User: The target is a RelE/StbE family mRNA interferase toxin (type II toxin-antitoxin system) from a Candidatus Levybacteria bacterium.

Target sequence: MNQRRKDEFEIVLPSSGKGKRELELLHRRRKRQVEKALSKLRNNPTDYTVKGIEKINEHNLGEYTIRVSKGDRIYYDVDRKNKRVLLLRAGKHDLYRLL

Starting nanobody, numbered sequentially: QVQLQESGGGLVQAGGSLKLSCTASGLDKAIGPMGWFRQIARKKREFVASIRLFSGRTNYLDSVKGRFIISRDDAKNTLYLQMNSLKPEDTAVYYCAAGGSSGYTTDPSEYDYWGQGTQVTVSS

Predicted starting complex, target first:
């Protein structure tokens, strides 16, 4: 029963730039917590019943954010048509405080 | 491999409209944003508008909000900038840009690919 359905979302990483660097650093610092967050995104990246997933009003950060740990978040866009999640950036919650 | 070609620039009277196009080849490698920047001679390139590919979310320079509309035709691999209510201060060379990190859409250093530019001149 491991991968029997095609309803999982594909995680897409940025190919270069600041967002890629931020995500790599967070993954190294919080490996298990990042992997747990990514598993939630593969399952349902827009499920507001999952603690830590929030829709963002500030467009430059992304459509959504998911909590990785206290103070750490991943910001992302969702392509529902093709079932993809583009990870955009990662960082402390204070990037979010501009709201 | 990625090539961007702008068109649609020209001379227009203040209050008029122009629609810029940017046709991309090889774009299937680009997963980051696309955007429009403009440059007056010897000044830094100024962000005008961007669109993120996955979400369709757009961002605009404050001074063009409500006047300019960025859009994309995925079937034609073409980015557009509809420019309405043009003012003399909109006079510039307009550049199309693509690629890089989609999270930092207003920073020209985050775009990998650039067109050659198209001149827009708005007479008073």
């Amino acid at each position: 029963m491991n991968q029997r359905r095609k309803d999982e979302f594909e995680i897409v990483l940025p190919s270069s730039g600041k967002g890629k660097r931020e995500l790599e650093l967070l993954h190294r610092r919080r490996k298990r917590q990042v992997e747990k967050a990514l598993s939630k995104l593969r399952n349902n990246p827009t499920d507001y019943t999952v603690k830590g997933i929030e829709k963002i009003n500030e467009h430059n950060l992304g459509e959504y954010t998911i909590r990785v740990s206290k103070g750490d978040r991943i910001y992302y866009d969702v392509d529902r048509k093709n079932k993809r999640v583009l990870l955009l950036r990662a960082g402390k919650h204070d990037l979010y405080r501009l709201l | 491999q990625v090539q961007l070609q702008e068109s649609g620039g020209g001379l227009v009277q203040a209050g008029g409209s122009l629609k810029l196009s940017c046709t991309a080849s090889g774009l299937d490698k680009a997963i980051g944003p696309m955007g429009w920047f403009r440059q007056i001679a010897r000044k830094k390139r100024e962000f005008v508008a961007s669109i993120r590919l996955f979400s369709g979310r757009t961002n605009y320079l404050d001074s063009v909000k409500g006047r300019f509309i960025i859009s994309r035709d995925d079937a034609k691999n073409t980015l557009y900038l509809q420019m309405n209510s043009l003012k003399p201060e909109d006079t510039a060379v307009y550049y199309c840009a693509a690629g890089g990190s989609s999270g930092y859409t207003t920073d020209p250093s985050e775009y990998d690919y650039w067109g050659q530019g198209t001149q827009v001149t708005v007479s008073s």

All structures and effects on binding here are a model's predictions, not measurements.

The first trial is A30→S/F54→V. Binder A30 has no steady contact, while F54 lies against target D77, D79, R84 and L86. What happens?

Advisor: The design ranks higher and becomes the reference. S30 stays uninvolved, V54 keeps target D79 and L86, and binder R57 and D112 gain hydrogen bonds. A smaller side chain may let CDR2 settle better, though neither replacement is isolated.

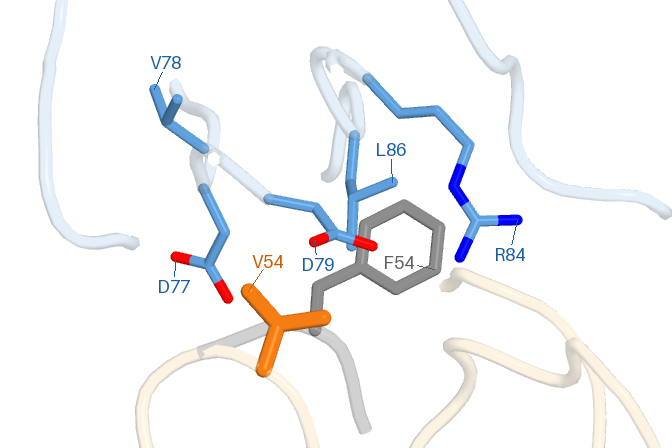
F54→V near target D79 and L86, with the old side chain gray, the new one orange and target residues blue. In every panel, a dashed line is a polar contact in that particular model; the discussion ignores those that don't recur across predictions.

User: What about K29→Q/V54→N? K29 only grazes target R84, and V54 rests on D79 and L86.

Advisor: Computed binding goes down sharply, leaving no reliable pose. Polar asparagine may suit the greasy target L86 poorly, but Q29 could also contribute.

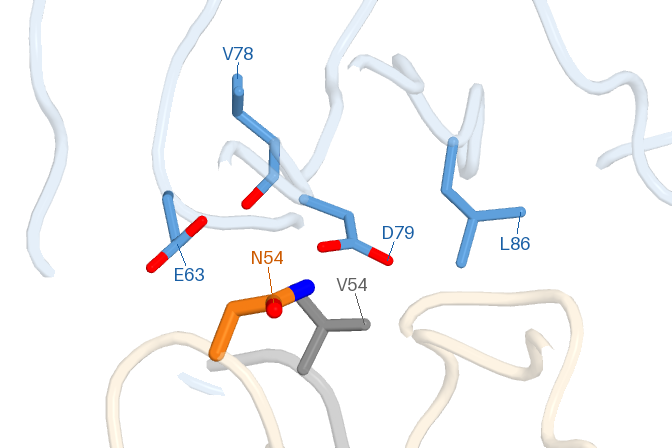
V54→N near target D79 and L86.

User: Next is R57→K/G103→I. R57 meets target E63 and hydrogen-bonds to the backbone of I56, H59 and G62; G103 brushes N60, L88 and R89.

Advisor: This is predicted to be very damaging, and the binder's placement becomes uncertain. Lysine keeps the charge but lacks arginine's spread of hydrogen-bond donors, and isoleucine may crowd CDR3.

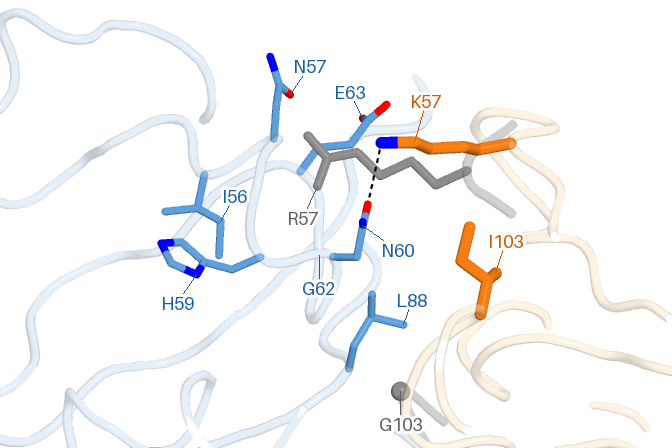
R57→K/G103→I near target I56, H59, G62 and L88.

User: And K29→L/R57→K, replacing the residue beside target R84 and that same backbone-bonding arginine?

Advisor: It ranks far lower, again without a trustworthy pose. The shared replacement casts suspicion on K57, although it never appears alone.

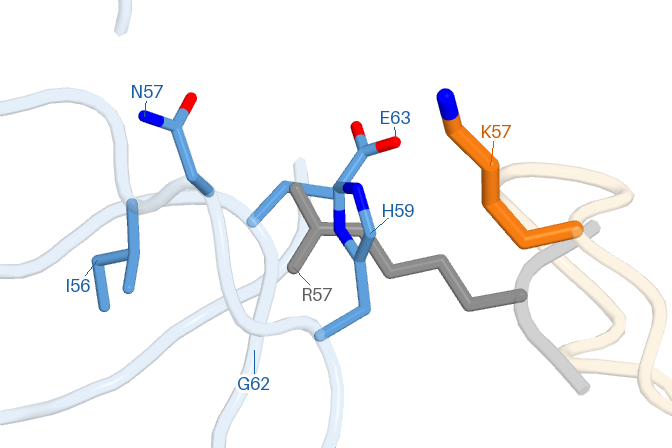
R57→K near target I56, H59, G62 and E63.

User: What does Y104→D do? This CDR3 tyrosine covers target K18, G19, E22 and R89, hydrogen-bonding to E22.

Advisor: The modelled interface deteriorates. D104 hardly reaches target K18, and binder E110 and D112 lose contacts. In this pose, the ring apparently provides packing that a short acid cannot.

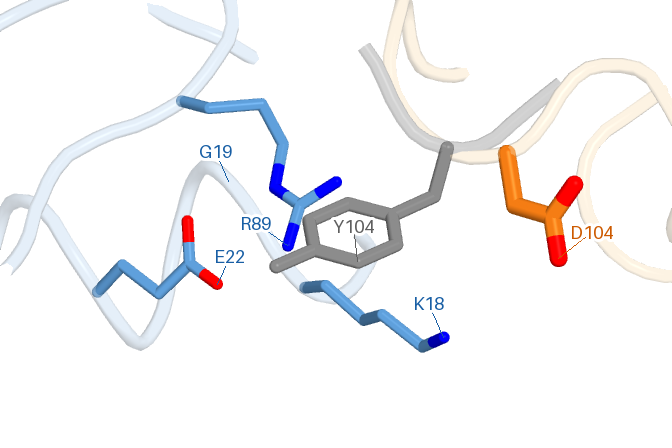
Y104→D near target K18, G19, E22 and R89.

User: How about G99→R, at a CDR3 position with no steady contact?

Advisor: It is predicted to boost binding greatly and becomes the reference. R99 hydrogen-bonds to target S16, including its backbone, and the pose shifts: binder S101 now bonds to target S15, while Y104 leaves target K18. The long arginine probably anchors CDR3 to this serine-rich loop.

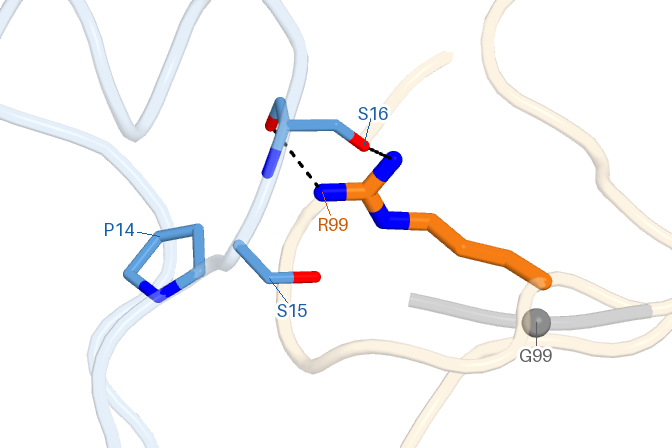
G99→R near target P14, S15 and S16.

User: Now I31→T/S55→P/N59→G. I31 skims target V12, R84 and L86, S55 meets E63 and bonds to D77, and N59 bonds to target N60.

Advisor: Computed binding drops steeply, with no dependable pose. Two hydrogen-bonding side chains disappear, and proline and glycine may distort CDR2; the causes can't be separated.

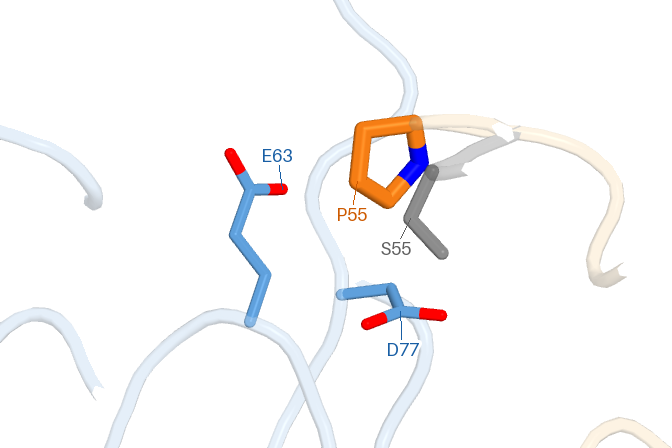
S55→P near target E63 and D77.

User: What of P33→A/R57→K/R99→G? P33 has no steady contact, R57 meets target E63 and the I56 backbone, and R99 holds S16.

Advisor: The design ranks much lower. A33 and G99 make no lasting contact, K57 only grazes the target, and the pose shifts, costing binder R52 and S55 hydrogen bonds. Removing two arginine anchors is a plausible cause.

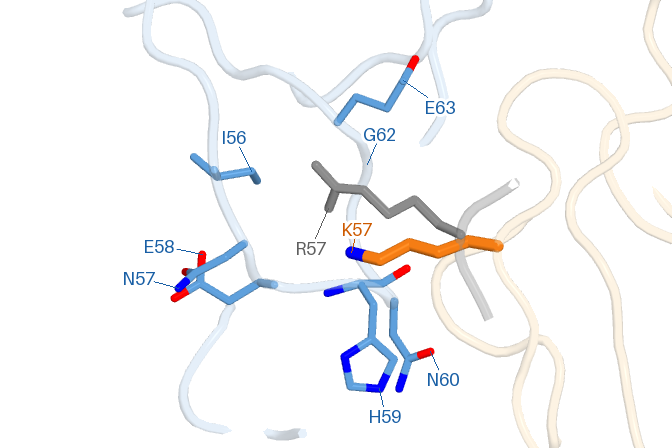
R57→K near target I56, N57, E58 and H59.

User: Then V54→A/T58→P/Y104→K? V54 touches target D79 and L86, the T58 backbone bonds to N60, and Y104 now lies on N60, L61 and L99.

Advisor: The modelled interface deteriorates severely, and no pose is convincing. Alanine and lysine may give up packing, while proline cannot donate a backbone hydrogen bond.

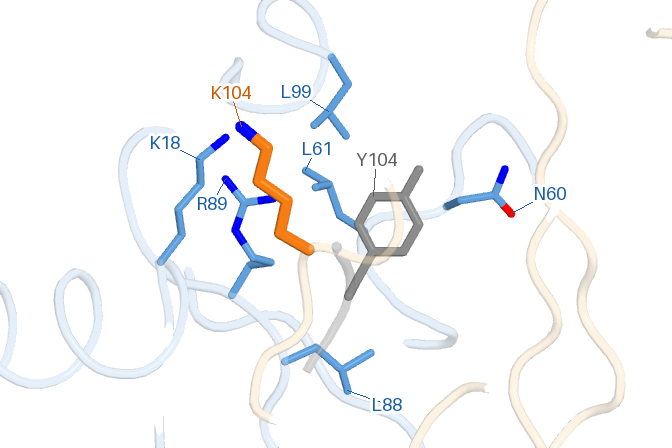
Y104→K, laid onto the earlier design's pose, near target N60, L61 and L99.

User: And V54→I/S55→K/N59→T? The old residues contact target D79 and L86, E63 and D77, and N60, respectively.

Advisor: They are predicted to diminish binding greatly, leaving the placement unresolved. Lysine complements the target's acids in charge but may be too long here; the other replacements cloud that inference.

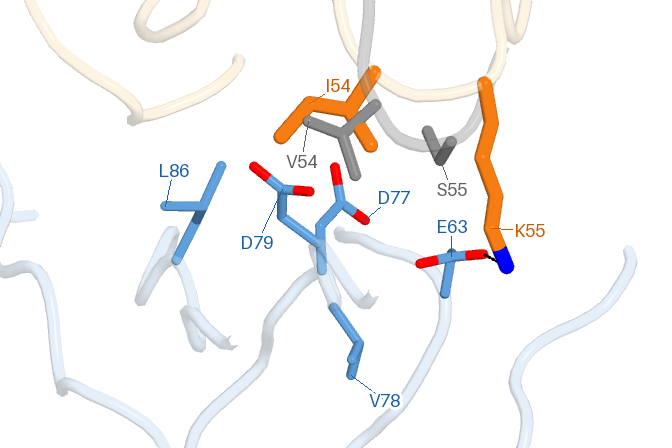
V54→I/S55→K near target E63, D77, D79 and L86.

User: Next comes S55→A/S102→P/Y104→D. S55 bonds to target D77, S102 bonds to the L87 backbone, and Y104 rests on N60, L61 and L99.

Advisor: The combination is predicted to be advantageous and becomes the reference. A55 nestles against target E63 and D77, P102 against V12, L13 and L86, and D104 has no steady partner. Proline's nonpolar ring plausibly suits that hydrophobic patch. D104, unfavorable alone in the earlier pose, may simply be carried along.

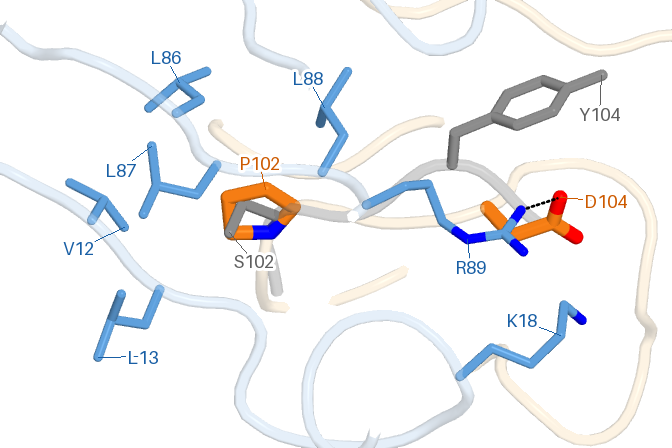
S102→P/Y104→D near target V12, L13, K18 and L86.

User: Does T106→V matter, given that T106 has no steady contact?

Advisor: It is predicted to be tolerated, ranking about level, so the reference stays. Valine makes no lasting contact either.

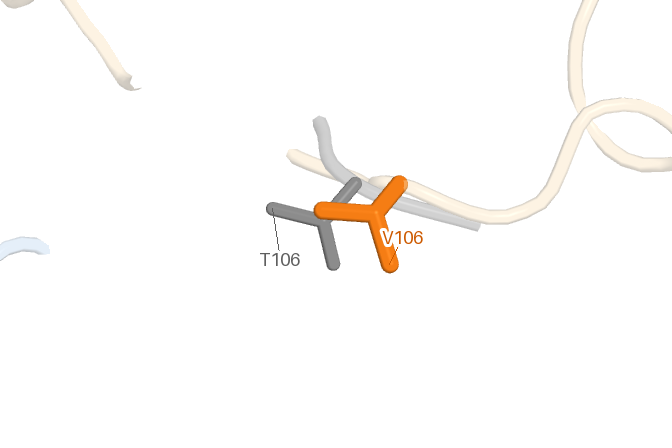
T106→V, with no target residue close enough to draw.

User: What about A55→G/S101→G/D107→N? A55 touches target E63 and D77, S101 meets P14 and bonds to S15, and D107 has no steady partner.

Advisor: Computed binding goes far down. G55 loses its contacts, G101 only brushes target S15, and N107 remains uninvolved. The glycines probably sacrifice grip and loosen both loops.

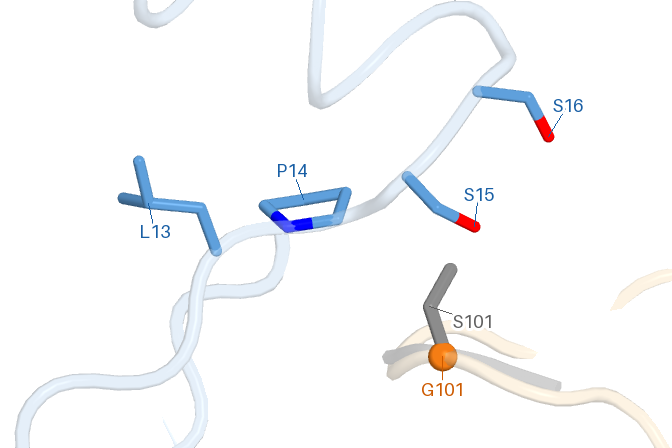
S101→G near target P14 and S15.

User: And I31→L/V54→I/R99→N? I31 touches target L86, V54 touches D79 and L86, and R99 bonds to the S16 backbone.

Advisor: This ranks lower. L31 adds target V12 and R84, and I54 keeps valine's partners, but N99 makes no steady contact. Asparagine is probably too short, and extra packing apparently doesn't compensate.

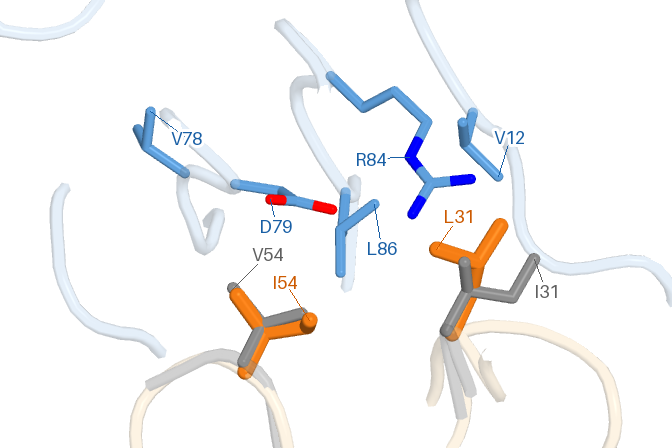
I31→L/V54→I near target V12, D79, R84 and L86.

User: Now I31→V/R52→A/P102→M. I31 touches target L86; R52 salt-bridges D77, bonds to N60 and meets L88; P102 covers V12, L13 and L86.

Advisor: The set is predicted to be highly damaging. V31 and A52 lose contact, M102 lies on target P14, L86 and L88, and the pose shifts. Binder R57 takes over the D77 salt bridge, suggesting that this acid favors a positive partner.

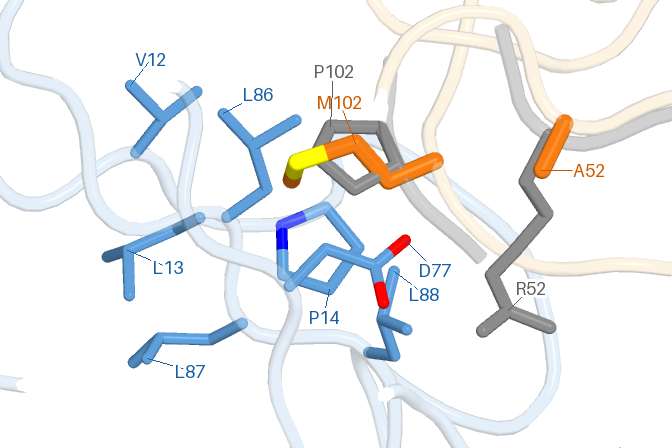
R52→A/P102→M near target V12, P14, D77, L86 and L88.

User: What does S101→M do? The serine meets target P14 and bonds to both the side chain and backbone of S15.

Advisor: It is predicted to diminish binding. M101 lies along target P14, S15 and S16 without those hydrogen bonds, and binder E110 loses target G17 and K18. The hydroxyl seems more useful than bulk.

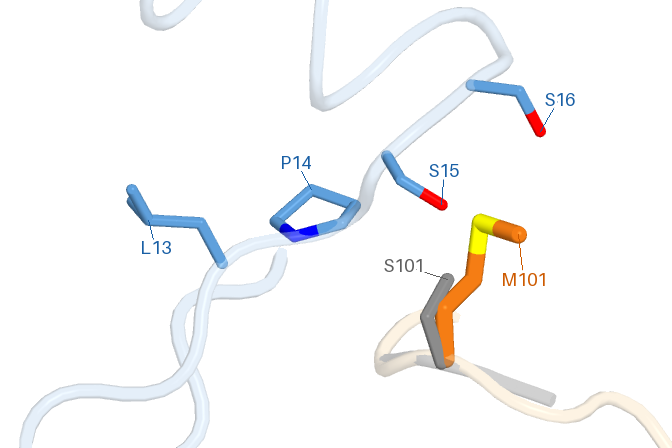
S101→M near target P14, S15 and S16.

User: And V54→W, where valine sits against target D79 and L86?

Advisor: The modelled interface deteriorates. W54 keeps only target L86. As with the original phenylalanine, a large ring seems to fit less well than compact valine.

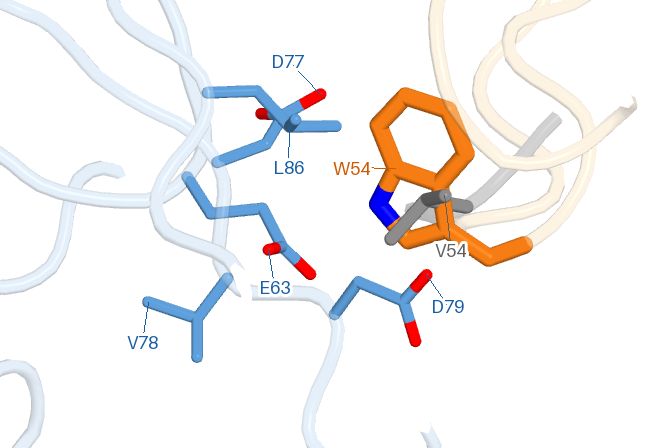
V54→W near target D79 and L86.

User: How does P102→S fare? The proline covers target V12, L13 and L86.

Advisor: It ranks far lower. S102 regains the bond to the target L87 backbone but loses the hydrophobic packing, and binder S101 and E110 lose contacts too. This single reversal supports proline's role in the earlier gain, probably through both packing and loop rigidity.

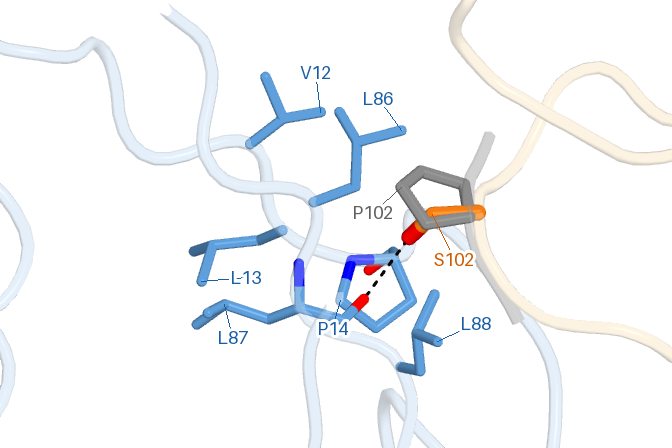
P102→S near target V12, L13, L86 and L87.

User: Which design is best overall, and what does this target want?

Advisor: The best carries A30→S/F54→V/S55→A/G99→R/S102→P/Y104→D and ranks far above the start, with a confidently predicted interface.

Final sequence: QVQLQESGGGLVQAGGSLKLSCTASGLDKSIGPMGWFRQIARKKREFVASIRLVAGRTNYLDSVKGRFIISRDDAKNTLYLQMNSLKPEDTAVYYCAARGSPGDTTDPSEYDYWGQGTQVTVSS

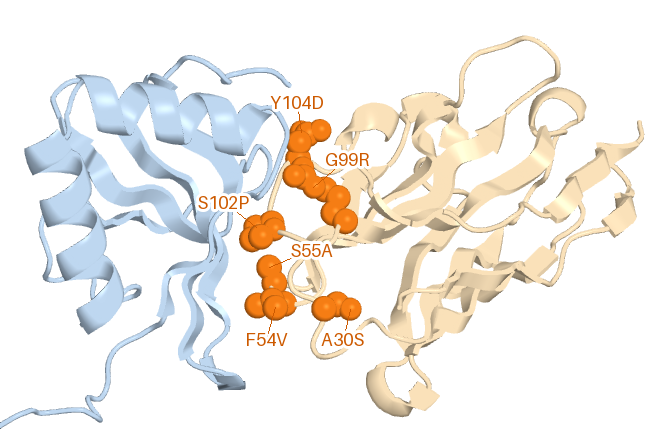
The final complex, with the target pale blue, the binder pale orange and side chains that differ from the start as orange spheres.

In CDR3, the predictions favor arginine at 99 reaching target S16, serine at 101 bonding to S15, and proline at 102 on the hydrophobic V12, L13 and L86. Binder E110 adds a hold on target G17 and K18, and I31 also rests on L86.

In CDR2, they favor compact valine at 54 against target D79 and L86, and a small residue at 55 beside E63 and D77. Arginines at 52 and 57 engage target D77 and the I56 backbone, though the evidence at 52, 55 and 57 comes only from combined replacements.

They disfavor tryptophan at 54, methionine at 101, serine at 102 and a short residue at 99. Less certainly, they also argue against lysine at 57 and new glycines or prolines in CDR2.